# A nanobody on the surface of a STAS domain

The surface this nanobody covers is made of two helical stretches and their neighbouring loops, largely hydrophobic but interrupted by charged and polar groups. It belongs to a predicted NTP binding protein from Hahella that contains a STAS domain.

Target sequence: MSARLTCAKDAQSKEMALSISGIVDLSNVADLLAEGEKAVQAADATSPLRIDVSLVENAQSVLISLLLRLVAAAEAKGLNVSVSGLTGKMFDIARVSGVETVLPLADEAV

Starting nanobody: EVQLVESGGGLVQAGGSLRLSCVASGIDISNDFLAWYRQPPGNERDWVATITIRRTRYADSVKGRFTVSRDNAKNTLYLQMNSLEPEDTATYYCWDAFDNIWGQGTLVTVSS

The predicted pose of the binder on its target:
């Protein structure tokens, strides 16, 4: 399934949720980044931002690059940002490249 | 061409201090995610410290003794290492997450 990016405020948590789904690859990652940066710039600075990748269907390093850029954009705006859904093979890719040391992973207590 | 060049390593007595530098070229580090790693002789490379736009993190083994910082005007990343122990002996590397670029390393030897 082709990749999609959506951003919405979660009614329960009051977080802004930026969700990425589908297959992320070199053919779509630049568009996803542009969409995500626009969503970050439009986000309410008083609300936490959660970038969720639990619905991404593939394990590719290009997703890790996308996450780094989006987290950097959120930090530059002063947002309280976290990353959720980075599990399984995708977490292994992040760990091998050392990127898990620089991402604000939501499940850091475990 | 993107390059990271570490310097400031050397021989130091236990309890001493060193400041390592990592000078970047070909990139602007002011909005980058950067880290220090170290490789003790005969061992795997270990994470030491991370600096992002808003955050710093440290490995448990160096908390309270090491401080990561940067000077954006000089495009340079630093690692201040205090209260050095023989276990800190390693080649120290800086790393740029965005481009996945490593420096060539600088050797720190802590003698007892």
């Amino acid at each position: 399934m082709s990749a999609r990016l959506t951003c919405a405020k979660d009614a329960q948590s009051k977080e802004m949720a930026l969700s990425i789904s589908g297959i992320v690859d070199l053919s779509n990652v630049a568009d996803l980044l542009a969409e995500g940066e626009k969503a970050v710039q439009a986000a309410d600075a008083t609300s936490p931002l959660r970038i969720d990748v639990s619905l991404v269907e593939n394990a590719q390093s290009v997703l890790i690059s996308l996450l780094l850029r989006l987290v950097a954009a959120a930090e530059a705006k002063g947002l309280n940002v976290s990353v959720s859904g980075l599990t399984g093979k995708m977490f292994d890719i992040a760990r091998v490249s050392g990127v898990e040391t620089v991402l604000p992973l939501a499940d850091e207590a475990v | 061409e993107v390059q990271l060049v570490e310097s400031g390593g050397g021989l130091v007595q236990a309890g001493g201090s060193l400041r390592l530098s990592c000078v970047a070229s070909g990139i602007d580090i002011s909005n980058d995610f950067l880290a220090w790693y170290r490789q003790p002789p005969g061992n795997e490379r270990d994470w030491v410290a991370t600096i992002t736009i808003r955050r710093t993190r440290y490995a448990d083994s160096v908390k309270g003794r090491f401080t990561v910082s940067r000077d954006n005007a000089k495009n340079t990343l630093y690692l201040q290492m205090n209260s050095l122990e023989p276990e800190d002996t390693a080649t120290y590397y800086c790393w740029d997450a965005f481009d996945n670029i490593w420096g060539q390393g600088t050797l720190v030897t802590v003698s007892s």

Numbering runs sequentially along each chain, without an antibody scheme. All structures and outcomes here are computed, and none has been checked by experiment. Each design modifies the running best, which is initially the starting nanobody.

## CDR2 and the aromatic side chains

Q: What happens when the binder's CDR2 takes Arg54 to His and Arg57 to Ser?

A: The predicted loss is large. Arg54 lies against target Glu75 and Gly78 and hydrogen-bonds to Glu75 through its backbone, while Arg57 bonds to the backbone of target Thr101. The variant cannot be placed reliably, so its contacts are unknown.

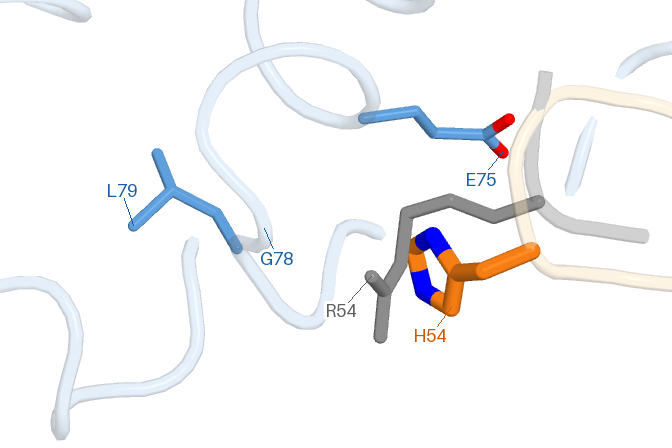
Binder Arg54 to His near target Glu75, Gly78 and Leu79, with the old side chain gray, the new one orange and the target's residues blue. Throughout, dashed lines are the polar contacts of just the one model drawn; some don't hold up in repeat predictions, and the text doesn't count them.

Q: How about Phe33 to Tyr in CDR1, with Thr52 to Val in CDR2?

A: This pair also brings a large predicted loss. Phe33 sits among target Leu68, Val71, Ala72, Glu75 and Val102, a mostly nonpolar patch, and Thr52 hydrogen-bonds to Glu75. Tyrosine adds a hydroxyl and valine removes one, but without a dependable pose neither effect can be traced.

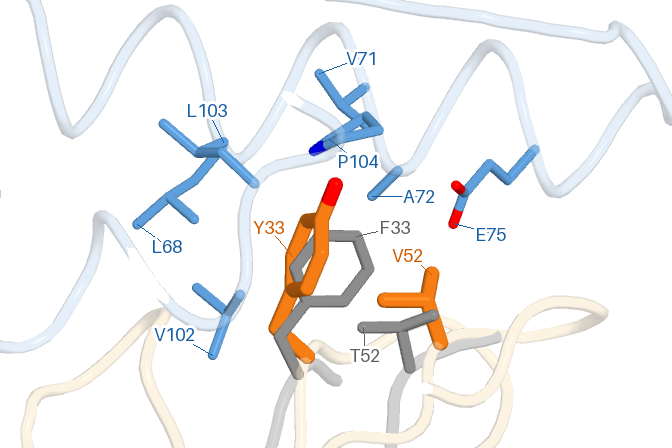
Binder Phe33 to Tyr and Thr52 to Val near target Leu68, Glu75 and Val102.

Q: What of Arg57 to Leu, with Phe98 to Tyr in CDR3?

A: Predicted binding suffers a heavy loss. Leucine's side chain cannot bond to target Thr101, and tyrosine adds polarity to a ring that rests on target Leu68, Arg69 and Ala72. Where this variant sits is uncertain.

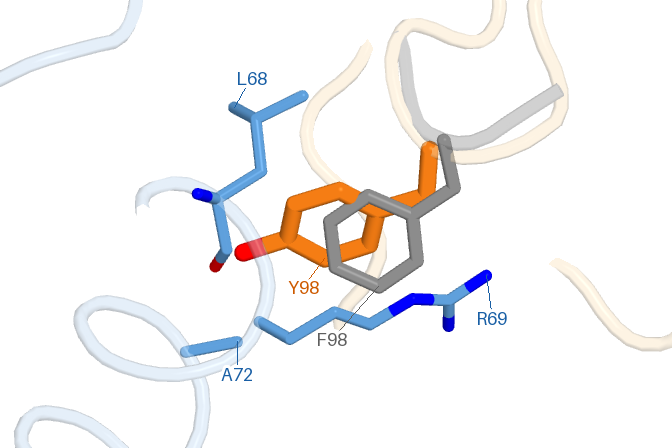
Binder Phe98 to Tyr, laid onto the earlier design's pose, beside target Leu68, Arg69 and Ala72.

Q: Suppose the rings change size, Phe33 to Trp and, in CDR3, Trp95 to Phe?

A: A large loss is predicted, and no convincing complex emerges. Trp95 covers target Gly98 and Val99. A smaller ring might leave them exposed, or a bigger ring at binder position 33 might crowd its patch.

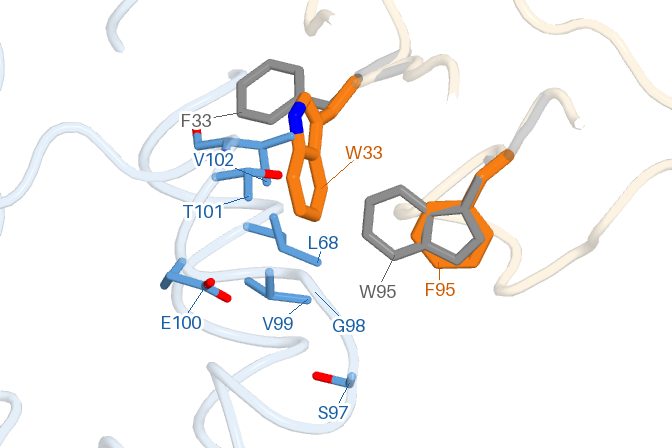
Binder Phe33 to Trp and Trp95 to Phe, laid onto the earlier design's pose, near target Leu68, Gly98, Val99 and Val102.

Q: What does Phe33 to Met do alone?

A: It causes a large predicted loss. Methionine keeps the nonpolar partners but misses target Glu75. Binder Ile53 and Arg54 also lose their backbone bonds to Glu75, and Ile53 leaves target Ala72, suggesting that the ring helps seat CDR2.

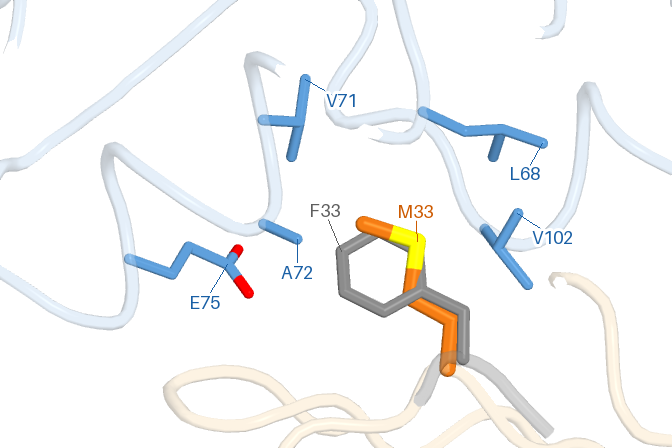
Binder Phe33 to Met among target Leu68, Val71, Ala72, Glu75 and Val102.

## Around target Glu75 and the adjoining loop

Q: And Arg54 to His by itself?

A: The result is a large predicted loss, so the starting nanobody remains the running best. No trustworthy pose shows what replaces arginine's contacts with target Glu75 and Gly78. Histidine, shorter and mostly neutral, may lack the reach or the charge.

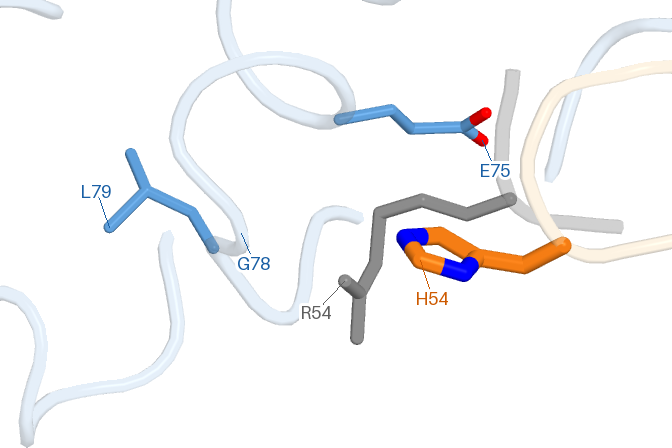
Binder Arg54 to His beside target Glu75, Gly78 and Leu79.

Q: What about Arg54 to Lys?

A: This gives a predicted gain and becomes the running best. Lysine keeps arginine's contacts and adds hydrogen bonds to target Asn80 and the backbones of Gly78 and Leu79. Its flexible chain plausibly delivers an amino group to the loop's carbonyl oxygens.

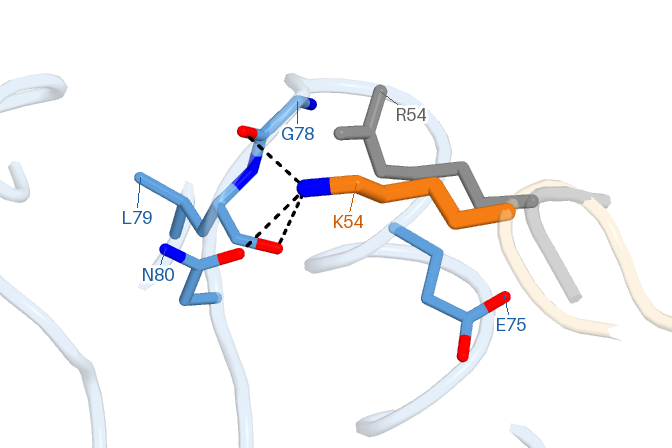
Binder Arg54 to Lys beside target Glu75, Gly78, Leu79 and Asn80.

Q: With Lys54 in place, what follows from Phe33 to Tyr plus Asn100 to His in CDR3?

A: A steep predicted loss follows. Tyr33 hydrogen-bonds to target Glu75, but the backbones of binder Ile53 and Lys54 no longer do, and binder Tyr37 loses a bond to target Thr101. His100 only grazes target Ser97 and Val99, where asparagine has no lasting contact.

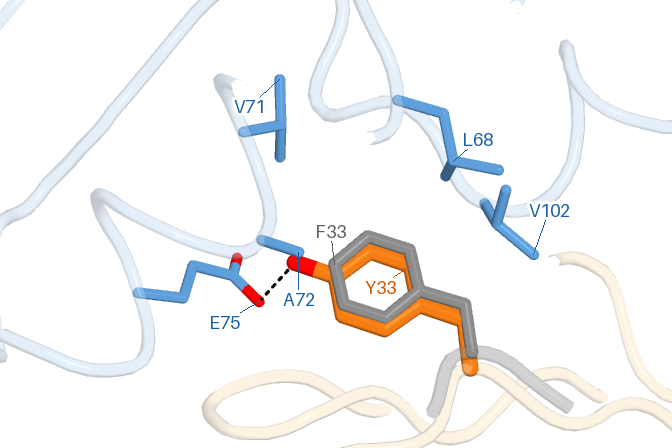
Binder Phe33 to Tyr among target Leu68, Val71, Ala72, Glu75 and Val102.

## From CDR2 to target Thr101 and Val102

Q: How does Arg57 to Phe fare?

A: It shows a large predicted loss and cannot be positioned with confidence. A phenyl ring has no donor to replace arginine's bond to the backbone of target Thr101, and losing positive charge near target Glu100 may also matter.

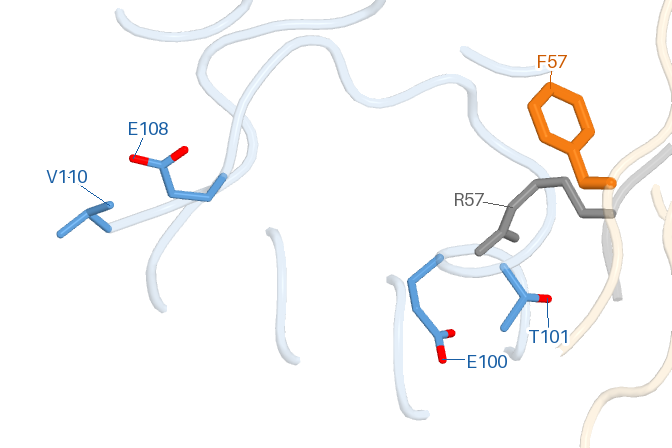
Binder Arg57 to Phe near target Glu100, Thr101, Glu108 and Val110.

Q: What if Arg57 to Tyr comes with Phe98 to Met?

A: Again the predicted loss is large, with the pose unresolved. Both arginine's bond to target Thr101 and the ring's packing against target Leu68 and Ala72 are at stake, so neither substitution can be singled out.

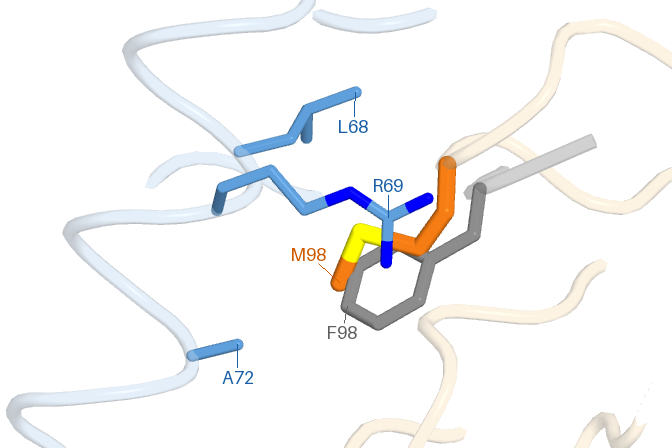
Binder Phe98 to Met beside target Leu68, Arg69 and Ala72.

Q: Where does Lys54 to Asn, with Ala97 to Ile in CDR3, lead?

A: To a large predicted loss. Asparagine stays on target Glu75 but gives up Gly78, Leu79 and Asn80. Ile97 touches target Val102 where alanine touches Leu68. Binder Arg57 gains packing against target Thr101, yet binder Tyr37 and Thr50 lose their bonds to it and Phe33 leaves Glu75, hinting that the nanobody shifts.

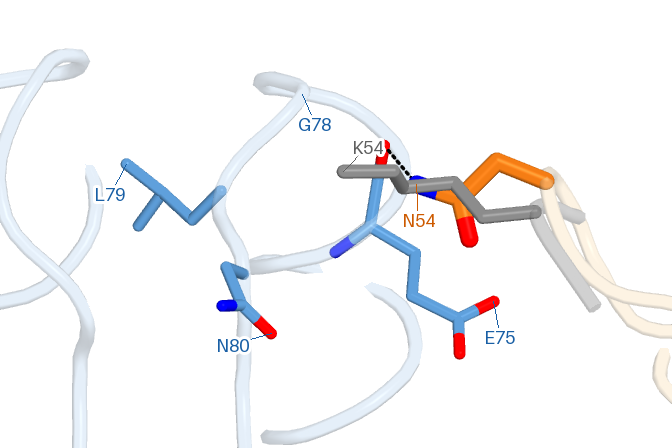
Binder Lys54 to Asn beside target Glu75, Gly78, Leu79 and Asn80.

Q: What comes of Leu34 to Phe in CDR1 and Thr50 to Ser in CDR2?

A: The pair yields a predicted gain, and both join Lys54 in the running best. Serine keeps threonine's bond to the backbone of target Thr101 and trades packing on Val102 for a bond to Thr101's side chain. Phe34 just brushes Val102, whereas leucine makes no consistent contact.

Elsewhere, binder Thr52 now meets Val102 and Arg57 bonds to the backbone of target Glu100, although Tyr37 and Lys54 lose their bonds to target Thr101 and Asn80, respectively. CDR2 may settle more closely, but the credit cannot be divided between the substitutions.

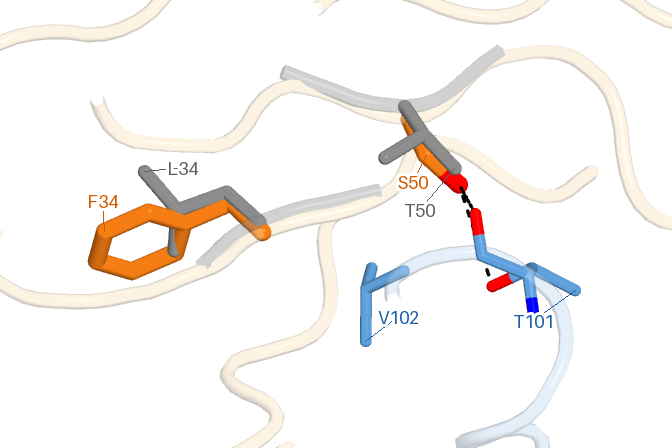
Binder Thr50 to Ser and Leu34 to Phe near target Thr101 and Val102.

## Along the helix bearing target Leu68 and Glu75

Q: On this background, what does Phe33 to Tyr do alone?

A: It is enough for a large predicted loss. The nonpolar contacts persist and the backbone of binder Phe98 gains a bond to target Arg69. But once more tyrosine bonds to target Glu75 while the Ile53 and Lys54 backbones let go, suggesting that its hydroxyl competes with CDR2 for the carboxylate.

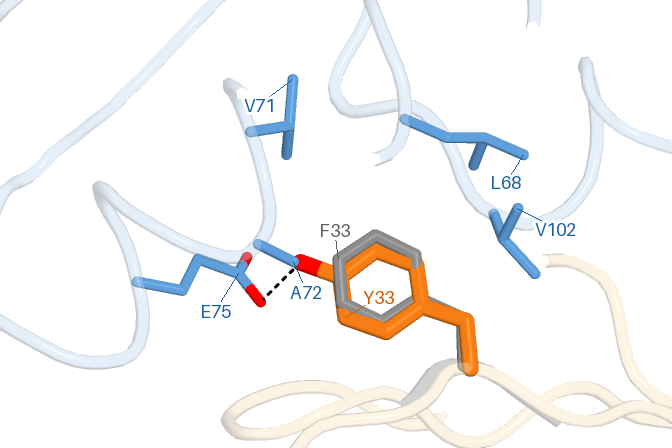
Binder Phe33 to Tyr with target Leu68, Val71, Ala72, Glu75 and Val102.

Q: And Phe98 to Tyr alone?

A: Here too a large loss is predicted. Either ring rests on target Leu68, Arg69 and Ala72, and only the packing of binder Lys54 against target Gly78 disappears. The contacts do not explain so big a drop.

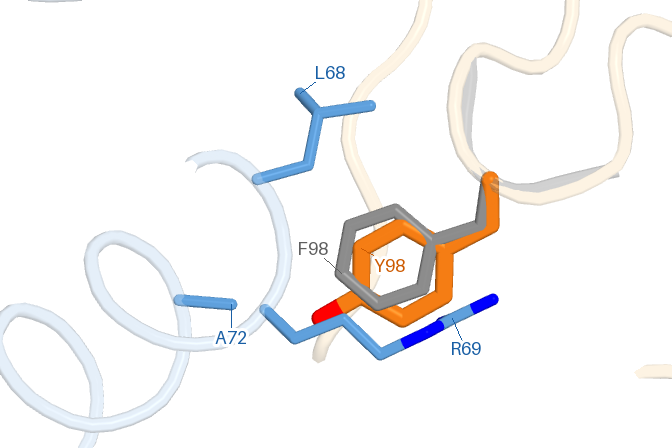
Binder Phe98 to Tyr beside target Leu68, Arg69 and Ala72.

Q: What happens on returning Lys54 to Arg?

A: Predicted binding is essentially level, and the running best keeps lysine. Arginine holds the same contacts with target Glu75 and still lies against Gly78, but lacks the bonds to the Gly78 and Leu79 backbones. Lysine's advantage seems to depend on context, perhaps because its bond to target Asn80 is already absent here.

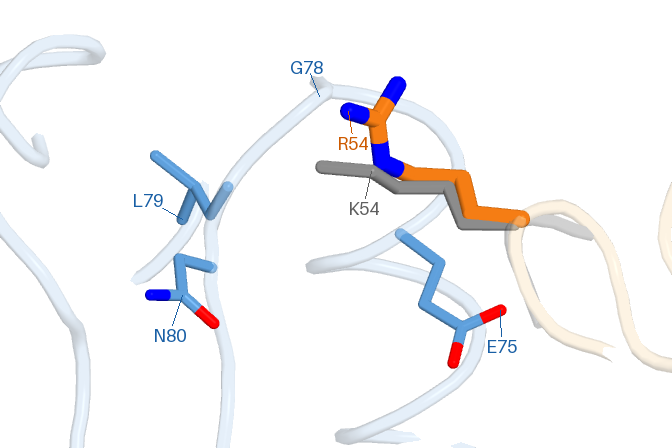
Binder Lys54 to Arg beside target Glu75, Gly78, Leu79 and Asn80.

Q: How does CDR1 take Asn31 to Ser with Phe33 to Val?

A: With a large predicted loss and no credible placement. Asn31 only skims target Ala72 and Ala76, whereas Phe33 covers the nonpolar patch. Valine's small size is the likelier cause, though this design does not isolate it.

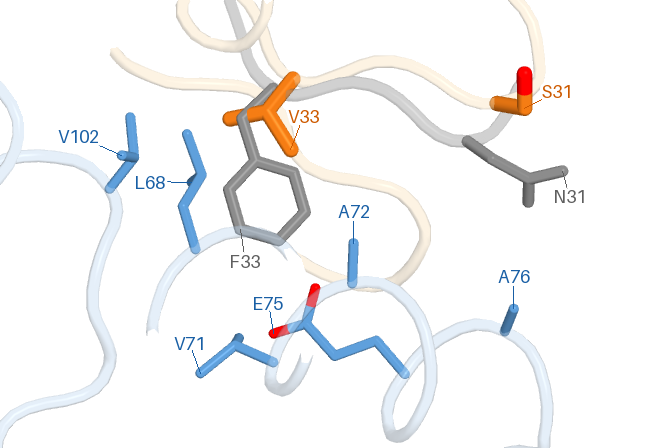
Binder Phe33 to Val and Asn31 to Ser near target Leu68, Ala72, Ala76 and Val102.

Q: What is the effect of Ile53 to Pro in CDR2?

A: The predicted loss is severe. Isoleucine lies along target Ala72, Glu75 and Ala76 and bonds to Glu75 through its backbone. Proline, which has no backbone NH to donate, scarcely reaches Glu75, and binder Thr52 comes off target Val102. Both the missing donor and the lost packing probably contribute.

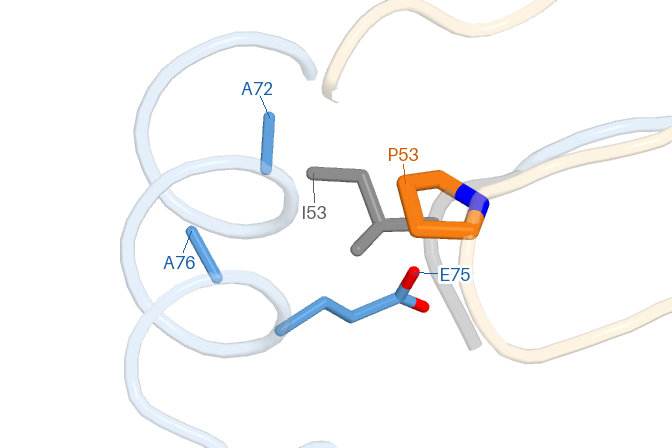
Binder Ile53 to Pro beside target Ala72, Glu75 and Ala76.

## The whole interface

The best design overall carries Leu34 to Phe, Thr50 to Ser and Arg54 to Lys. It shows a large predicted gain over the start, with a confidently modelled interface.

Final nanobody: EVQLVESGGGLVQAGGSLRLSCVASGIDISNDFFAWYRQPPGNERDWVASITIKRTRYADSVKGRFTVSRDNAKNTLYLQMNSLEPEDTATYYCWDAFDNIWGQGTLVTVSS

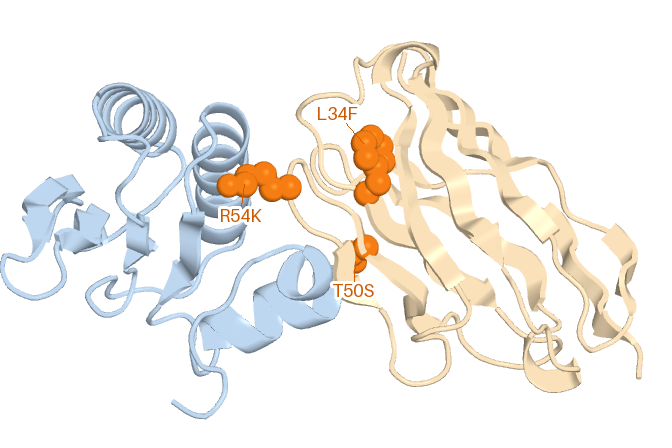
The final complex, with the target pale blue, the binder pale orange and the side chains that differ from the start as orange spheres.

The predictions favor a binder that covers the target's nonpolar face with Phe33, Ile53, Ala97 and Phe98, while Trp95 lies over target Gly98 and Val99 and framework Trp47 meets target Thr101. Target Glu75 is the polar focus, taking a salt bridge from binder Arg55 and hydrogen bonds from Thr52 and the backbones of Ile53 and Lys54.

They also favor a long, positive side chain at binder position 54, arginine at 57 to reach the backbone of target Glu100 and Thr101, and a small hydroxyl-bearing serine at 50, tested only alongside Phe34. They argue against adding a hydroxyl to Phe33 or Phe98, giving up the ring at 33, shortening 54, or putting proline at 53. On this target, a new hydrogen bond appears to be a poor trade if it costs CDR2 its backbone hold on Glu75.